The starting design was a 115-residue nanobody set against a largely helical face of a DUF1311 domain-containing protein from Synechococcus sp. HK01-R. All structures and binding changes here were computed, not measured.

Target: MRQLLIVGALALVPQPAAAQPARIQCPGATTPQMRYCAAKSWEQSDAQLRQKVGKRLMEQWHEATKALCSYAYAPYKDGTIYPQMVVGCDDRLNRALLKEFRRRASP

Starting binder: QVQLQESGGGLVQAGGSLRLSCAASGSPISDDDMTWYRQAPGKQREWVATMFRRGYLVYASSVEGRFTLSRDNAKNTVYLQMNSLKPEDTAVYYCNLDKAGLDYWGQGTQVTVSS

Modelled complex:
């Protein structure tokens, strides 16, 4: 974006710094930020589960939780935030399952 | 400067197929989230599908089973394969790139499905 600058006798206006891609503090405040942050959190929980669960069970788990989360958030399918709602739901379910594995292993 | 260009739209009979492309320039897309939206005349813009950068795919119920997202990082391009097209799919299709929380938009490509 470029602002129109009106220069009278003098005024050099420094060009505002060219926008660098935002460095996001999660969970974010805007739709793109929330979408990015939800996906990042899911990537972490998905990777952790895959270390503990065999491929076949993990595929069944992911298919089921994605379907259930899509169902649970179906009233919001017209909205732009639906993708992050679904991936966020899947992430929270992953983390609930990870808690069960920690309970099993905790001294 | 990141720029997106959609292509592959056109006129097709109901039951037919089209493949939309969203080609990005100015930055690699391998770590970006890509979303397709569509807008029919007189209607609100509608979310169609999202591919998160690690391959988590979410589709609107109206297109699930018929539309498929894919990504070719070497060509810096995302595709929307649209099968079993219906007249209700008629719209301008827009691709959106979410680069670490910053949106970029293409200009759109027209898809028209005749009955």
């Amino acid at each position: 974006m470029r602002q129109l600058l009106i220069v009278g006798a003098l005024a050099l206006v420094p060009q505002p710094a060219a926008a660098q891609p935002a460095r996001i503090q999660c969970p974010g405040a805007t739709t793109p930020q929330m979408r990015y942050c939800a996906a990042k959190s899911w990537e972490q929980s998905d990777a952790q589960l895959r270390q503990k669960v065999g491929k076949r069970l993990m595929e069944q788990w992911h298919e089921a939780t994605k379907a259930l989360c899509s169902y649970a958030y179906a009233p919001y399918k017209d909205g732009t935030i639906y993708p992050q709602m679904v991936v966020g739901c899947d992430d929270r379910l992953n983390r609930a399952l990870l808690k069960e594995f920690r309970r099993r292993a905790s001294p | 400067q990141v720029q997106l260009q959609e292509s592959g739209g056109g006129l097709v009979q109901a039951g037919g197929s089209l493949r939309l492309s969203c080609a990005a320039s100015g930055s690699p897309i391998s770590d970006d989230d890509m979303t397709w939206y569509r807008q029919a005349p007189g209607k609100q813009r509608e979310w169609v599908a999202t591919m998160f950068r690690r391959g988590y795919l979410v589709y609107a119920s109206s297109v699930e089973g018929r539309f498929t997202l894919s990504r070719d990082n070497a060509k810096n391009t995302v595709y929307l394969q649209m099968n079993s097209l219906k007249p209700e799919d008629t719209a301008v299709y827009y691709c959106n790139l979410d680069k670490a929380g910053l949106d970029y938009w293409g200009q759109g490509t027209q898809v028209t499905v005749s009955s």

Numbering ran sequentially along each chain, without an antibody scheme. Binder W47, T50, F52 and V58 covered a patch around target Y82, P83 and V87, with binder Y56 alongside. In CDR2, R53 and R54 formed salt bridges with target E43, while in CDR3, D98 and D103 paired with target R35.

Step 1 made V58→I and D103→G. V58 had rested on target Y82, and D103 had met target P32 as well as R35. Binding-wise, the variant was predicted to be impaired. No reliable pose emerged, though removing a salt bridge was a plausible cost.

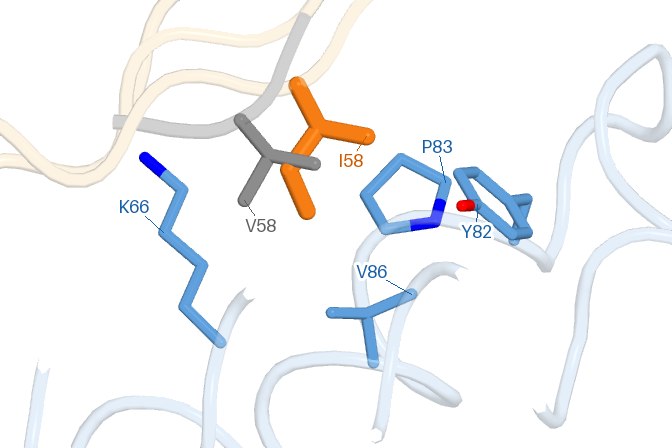
V58→I, with the old side chain gray, the new one orange, and target K66, Y82, P83 and V86 blue. Throughout, dashed lines are the polar contacts of just the one model drawn; the text goes by what most predictions agree on, which may be fewer bonds.

Step 2 combined Y59→F, N96→G and G101→N. Y59 had grazed target Y82, N96 had hydrogen-bonded to target R35, and G101 had skimmed the target around P32. Modelled affinity came out behind the incumbent's. The placement was uncertain, so the loss of the N96 bond remained only a candidate cause.

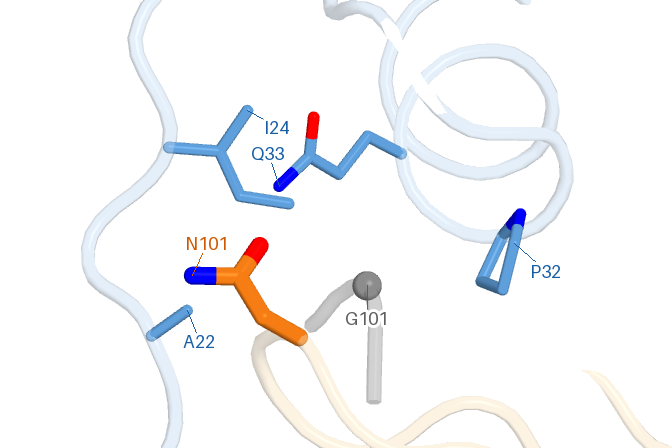
G101→N, laid onto the earlier pose, near target A22, I24, P32 and Q33.

Step 3 made R53→E, N96→F and D103→N. R53 had touched target Y36 and paired with E43, while N96 and D103 had held target R35. The predicted consequence was greatly weakened binding. There was no trustworthy pose, but the glutamate could have repelled target E43, and the other edits removed polar or charged support for R35.

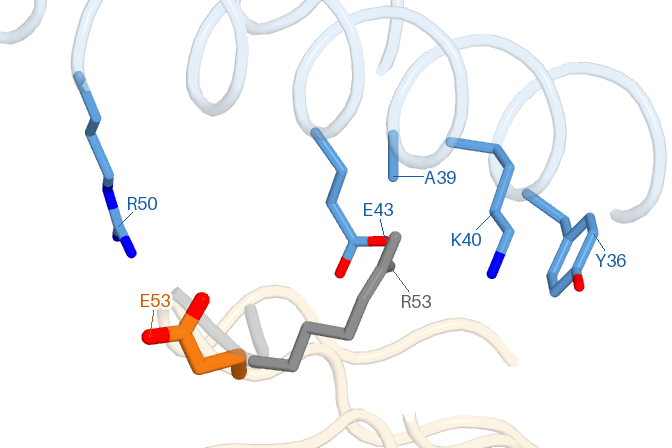
R53→E beside target Y36, K40, E43 and R50.

Step 4 made R53→N, R54→W and L57→V in CDR2. Both arginines had paired with target E43, and the L57 backbone had bonded to target K66. With these edits, engagement was expected to be enhanced, and the variant became the incumbent. N53 hydrogen-bonded to target E43, V57 kept the backbone bond, and W54 lay against target A39, W42, E43 and V87. Binder W47 gained target D78 and T80, while binder Y56 traded target W42, H62 and D90 for V86. Covering nonpolar helix surface with an indole may have outweighed the lost salt bridges, though no edit was isolated.

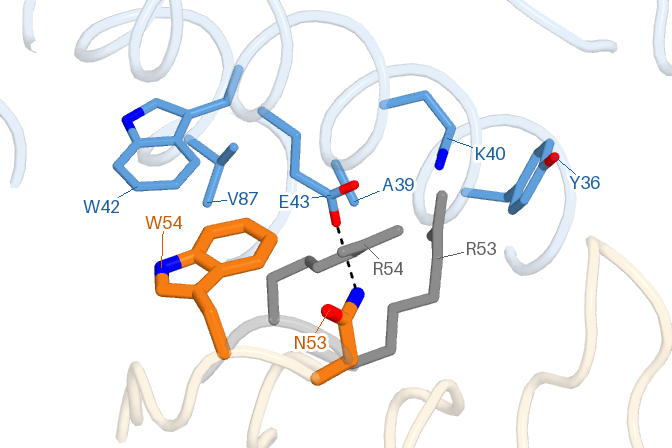
R54→W and R53→N with target A39, W42, E43 and V87.

Step 5 paired Y59→R with G101→N. Y59 had brushed target K77 and Y82, and G101 had brushed target P32, Q33 and Y36. In silico, affinity declined sharply relative to the incumbent. No dependable pose was available to explain it, although an arginine near target K77 might have been repelled.

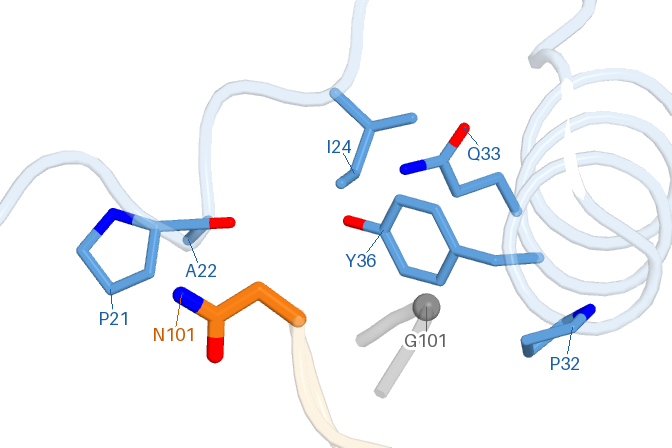
G101→N, laid onto the earlier pose, near target I24, P32, Q33 and Y36.

Step 6 made D33→S in CDR1 and L102→V in CDR3. In the incumbent, D33 had leaned on target R35, and L102 had scarcely reached target P32. The model suggested enhanced recognition, and both edits were carried forward. S33 had no lasting contact, V102 stayed marginal, and binder Y59 gained a backbone hydrogen bond to target K77. Contacts at the edited sites did not explain the gain.

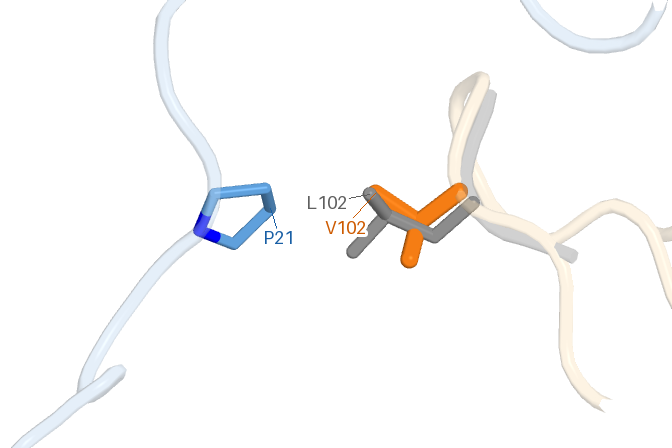
L102→V with target P21.

Step 7 made T35→N, V58→D and D98→S. Binder T35 had hydrogen-bonded to target R35, V58 had covered target Y82 and P83, and D98 had touched target P32. Predicted binding was severely impaired. The pose was unresolved, but burying a carboxylate against tyrosine and proline rings would probably have been costly, since it must shed water to sit there.

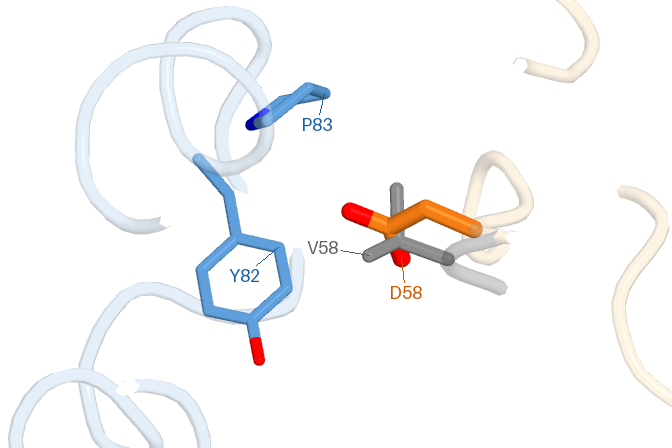
V58→D beside target Y82 and P83.

Step 8 made W54→T, V58→K and D98→M. W54 had occupied the surface around target W42, V58 had sat on target Y82 and P83, and D98 on target P32. Computed affinity came out far behind the incumbent's. The binder shifted: T54 hydrogen-bonded to target E43, K58 formed a salt bridge with target D90, and M98 met target T31, P32 and R35. Binder W47 lost target D78 and T80. The new contacts apparently could not replace the earlier hydrophobic fit.

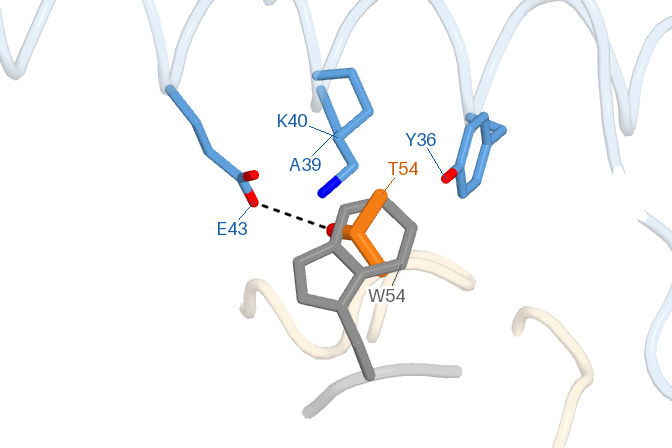
W54→T, with the old binder laid onto the new pose, near target Y36, A39, K40 and E43.

Step 9 made Y56→F, G101→A and V102→I. Y56 had lain against target K66, V86 and V87, while the CDR3 pair had hovered near target P32. The modelled consequence was much weaker binding. F56 kept the same partners, A101 grazed target A22 and Q33, I102 had no stable contact, and binder W47 lost target D78. Added bulk in CDR3 seemed the likelier cause, as the ring's contacts had survived.

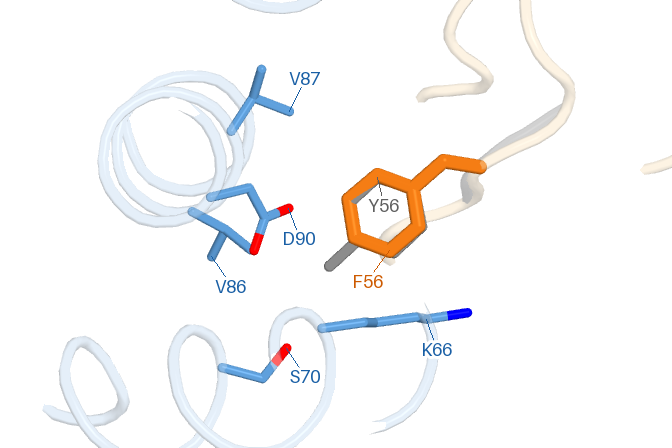
Y56→F among target K66, V86, V87 and D90.

Step 10 paired G101→D with D103→N. G101 had lightly met target I24, P32, Q33 and Y36, and D103 had rested on P32. With these edits, engagement was predicted to suffer. N103 kept target P32, but D101 only skirted target P21 through I24. Binder T35 and T50 gained packing against target R35, while W47 again lost target D78. The loop may have needed glycine's small size or backbone freedom.

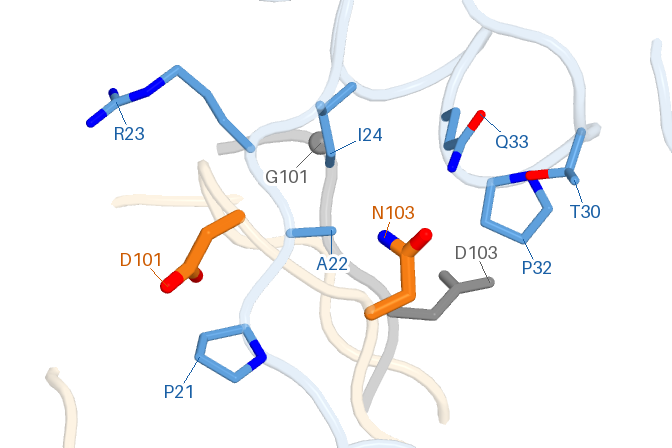
G101→D and D103→N, with the old binder laid onto the new pose, near target A22, R23, I24 and P32.

Step 11 made W54→R and V102→T. W54 had spanned target A39, W42, E43 and V87, whereas V102 had hardly met target P32. In silico, affinity fell far below the incumbent's. The pose moved, with R54 on target W42 and close to the like charge of target R50, and T102 unengaged. Binder Y56 regained target W42 and D90, but W47 and Y59 lost their holds on the target's K77–T80 loop. Repulsion and lost aromatic packing were plausible causes, consistent with step 4.

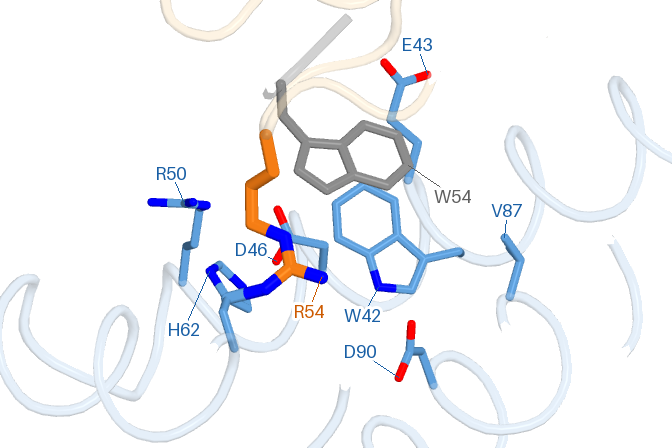
W54→R with target W42, E43, R50 and V87.

Step 12 made D98→G and A100→I, where D98 had contacted target P32 and A100 target Y36. The model suggested that the pair strongly hindered recognition. G98 kept only glancing contacts, while I100 reached target I24 as well as Y36. Binder D31 gained a backbone bond to target K40, and binder T35 and T50 settled against target R35. These additions left the decline unexplained, though glycine might have loosened CDR3.

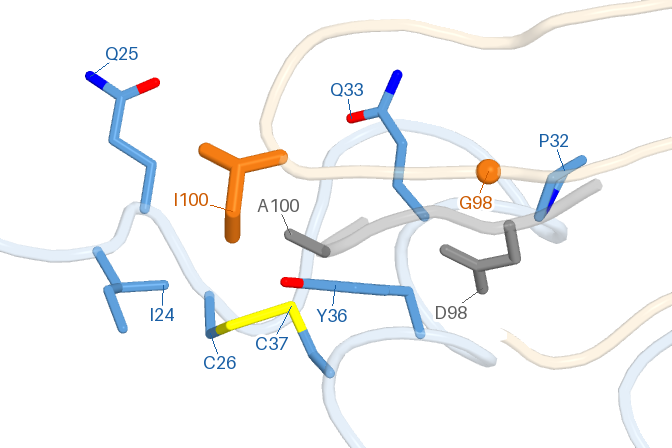
A100→I and D98→G, with the old binder laid onto the new pose, near target I24, P32, Q33 and Y36.

Step 13 paired F52→W with D103→N. F52 had nestled among target A39, P83 and V87, and D103 had touched target P32. Binding-wise, the variant was predicted to be heavily impaired. W52 added target R35 and Q84, and N103 stayed on P32, but binder V58 lost target P83. The larger ring may have crowded the patch, although the lost charge at 103 could also have mattered.

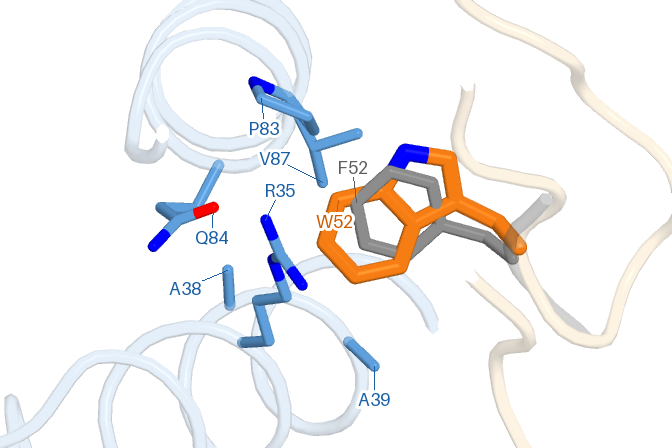
F52→W among target R35, A39, P83, Q84 and V87.

Step 14 made S33→I and Y56→F. S33 had lacked a consistent partner, and Y56 had contacted target K66, V86 and V87. Predicted affinity came out ahead, making this variant the incumbent. I33 lay against target R35, F56 kept the tyrosine's partners, and the V57 backbone bond to target K66 was regained. Isoleucine plausibly suited the arginine's aliphatic stem, though neither edit was tested alone. The result also pointed to the CDR3 edits as the likely liability in step 9.

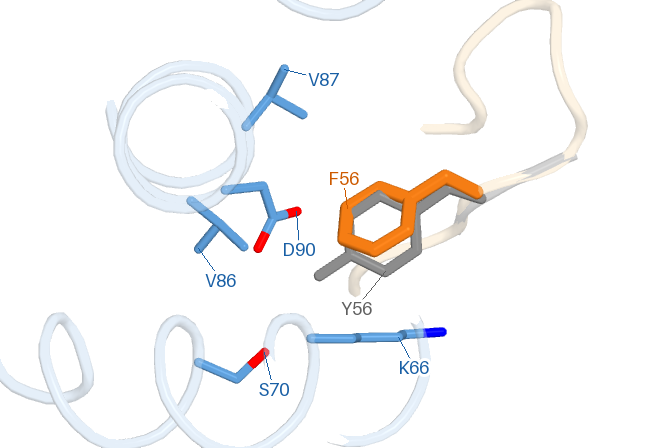
Y56→F with target K66, S70, V86, V87 and D90.

Step 15 made F56→D and G101→R. F56 had covered target K66, V86 and V87, and G101 had skimmed target P32, Q33 and Y36. The computed consequence was greatly weakened binding. D56 formed a salt bridge with target K66 and a hydrogen bond with target H62 but left the valines, while R101 met target Q20. The polar bonds probably did not repay the lost nonpolar cover, and replacing the glycine may have added to the cost.

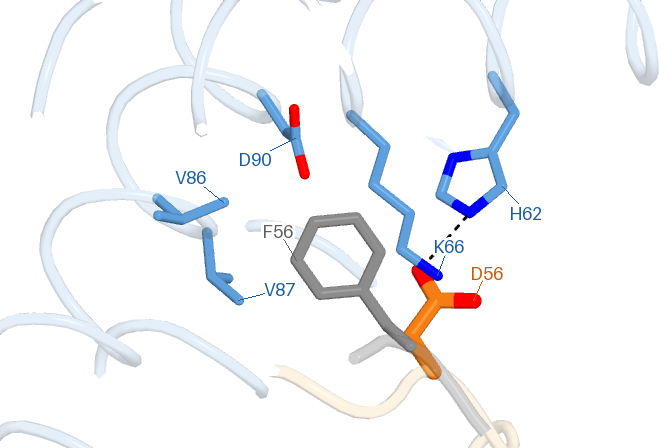
F56→D near target H62, K66, V86, V87 and D90.

Step 16 made N53→Y, V57→A and G101→N. N53 had hydrogen-bonded to target E43, the V57 backbone had bonded to target K66, and G101 had lain loosely by target P32, Q33 and Y36. With these edits, engagement was expected to be badly impaired. Both bonds persisted, Y53 pressed against target A39 and E43, and N101 against target I24 and Q33. The contacts offered no clear cause, but every variant that replaced G101 had fallen behind.

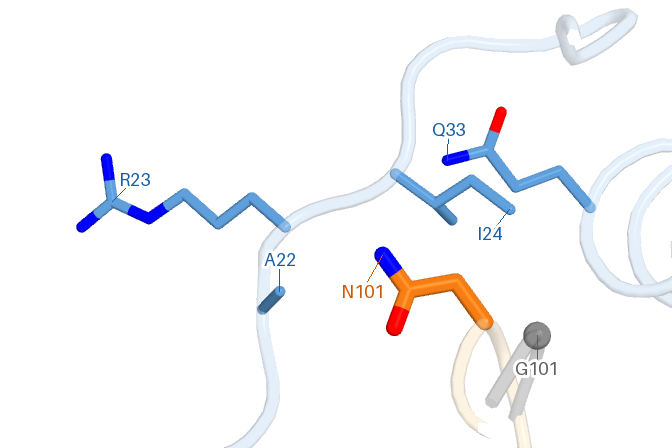
G101→N, with the old binder laid onto the new pose, near target A22, R23, I24 and Q33.

The best design overall came from step 14 and carried D33→I, R53→N, R54→W, Y56→F, L57→V and L102→V. It had a confidently modelled interface and was predicted to bind far better than the start.

Final binder: QVQLQESGGGLVQAGGSLRLSCAASGSPISDDIMTWYRQAPGKQREWVATMFNWGFVVYASSVEGRFTLSRDNAKNTVYLQMNSLKPEDTAVYYCNLDKAGVDYWGQGTQVTVSS

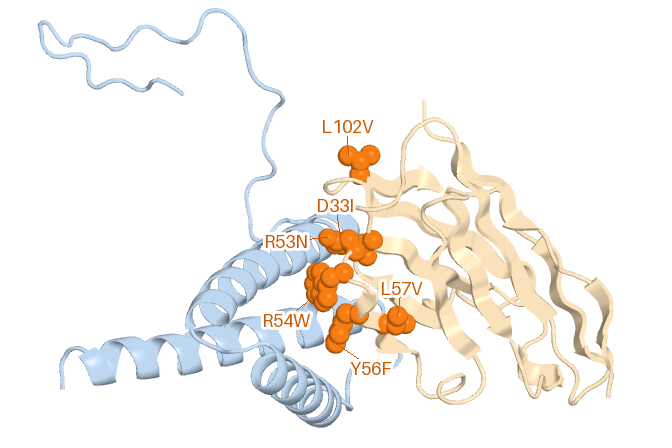
The final complex, with the target pale blue, the binder pale orange, and side chains that differ from the start as orange spheres.

The predictions favored a binder with an aromatic, hydrophobic centre: W47 and V58 over target Y82 and P83, F52 among target A39, P83 and V87, W54 beside target W42, and a ring at 56 over target V86 and V87. Around it, they favored a small hydrogen-bonding residue at 53 for target E43, a backbone bond from 57 to target K66, and nonpolar I33 with polar T35 and Y37 around target R35. Framework S61 and E64 supplied polar partners for the target loop at K77 and D78. In CDR3, they favored keeping D98, A100, G101 and D103 near target P32 and Y36. They disfavored charge at binder 54, 56 or 58, a larger ring at 52, and each side chain tried at 101, although all of these preferences were inferred from edits made in combination.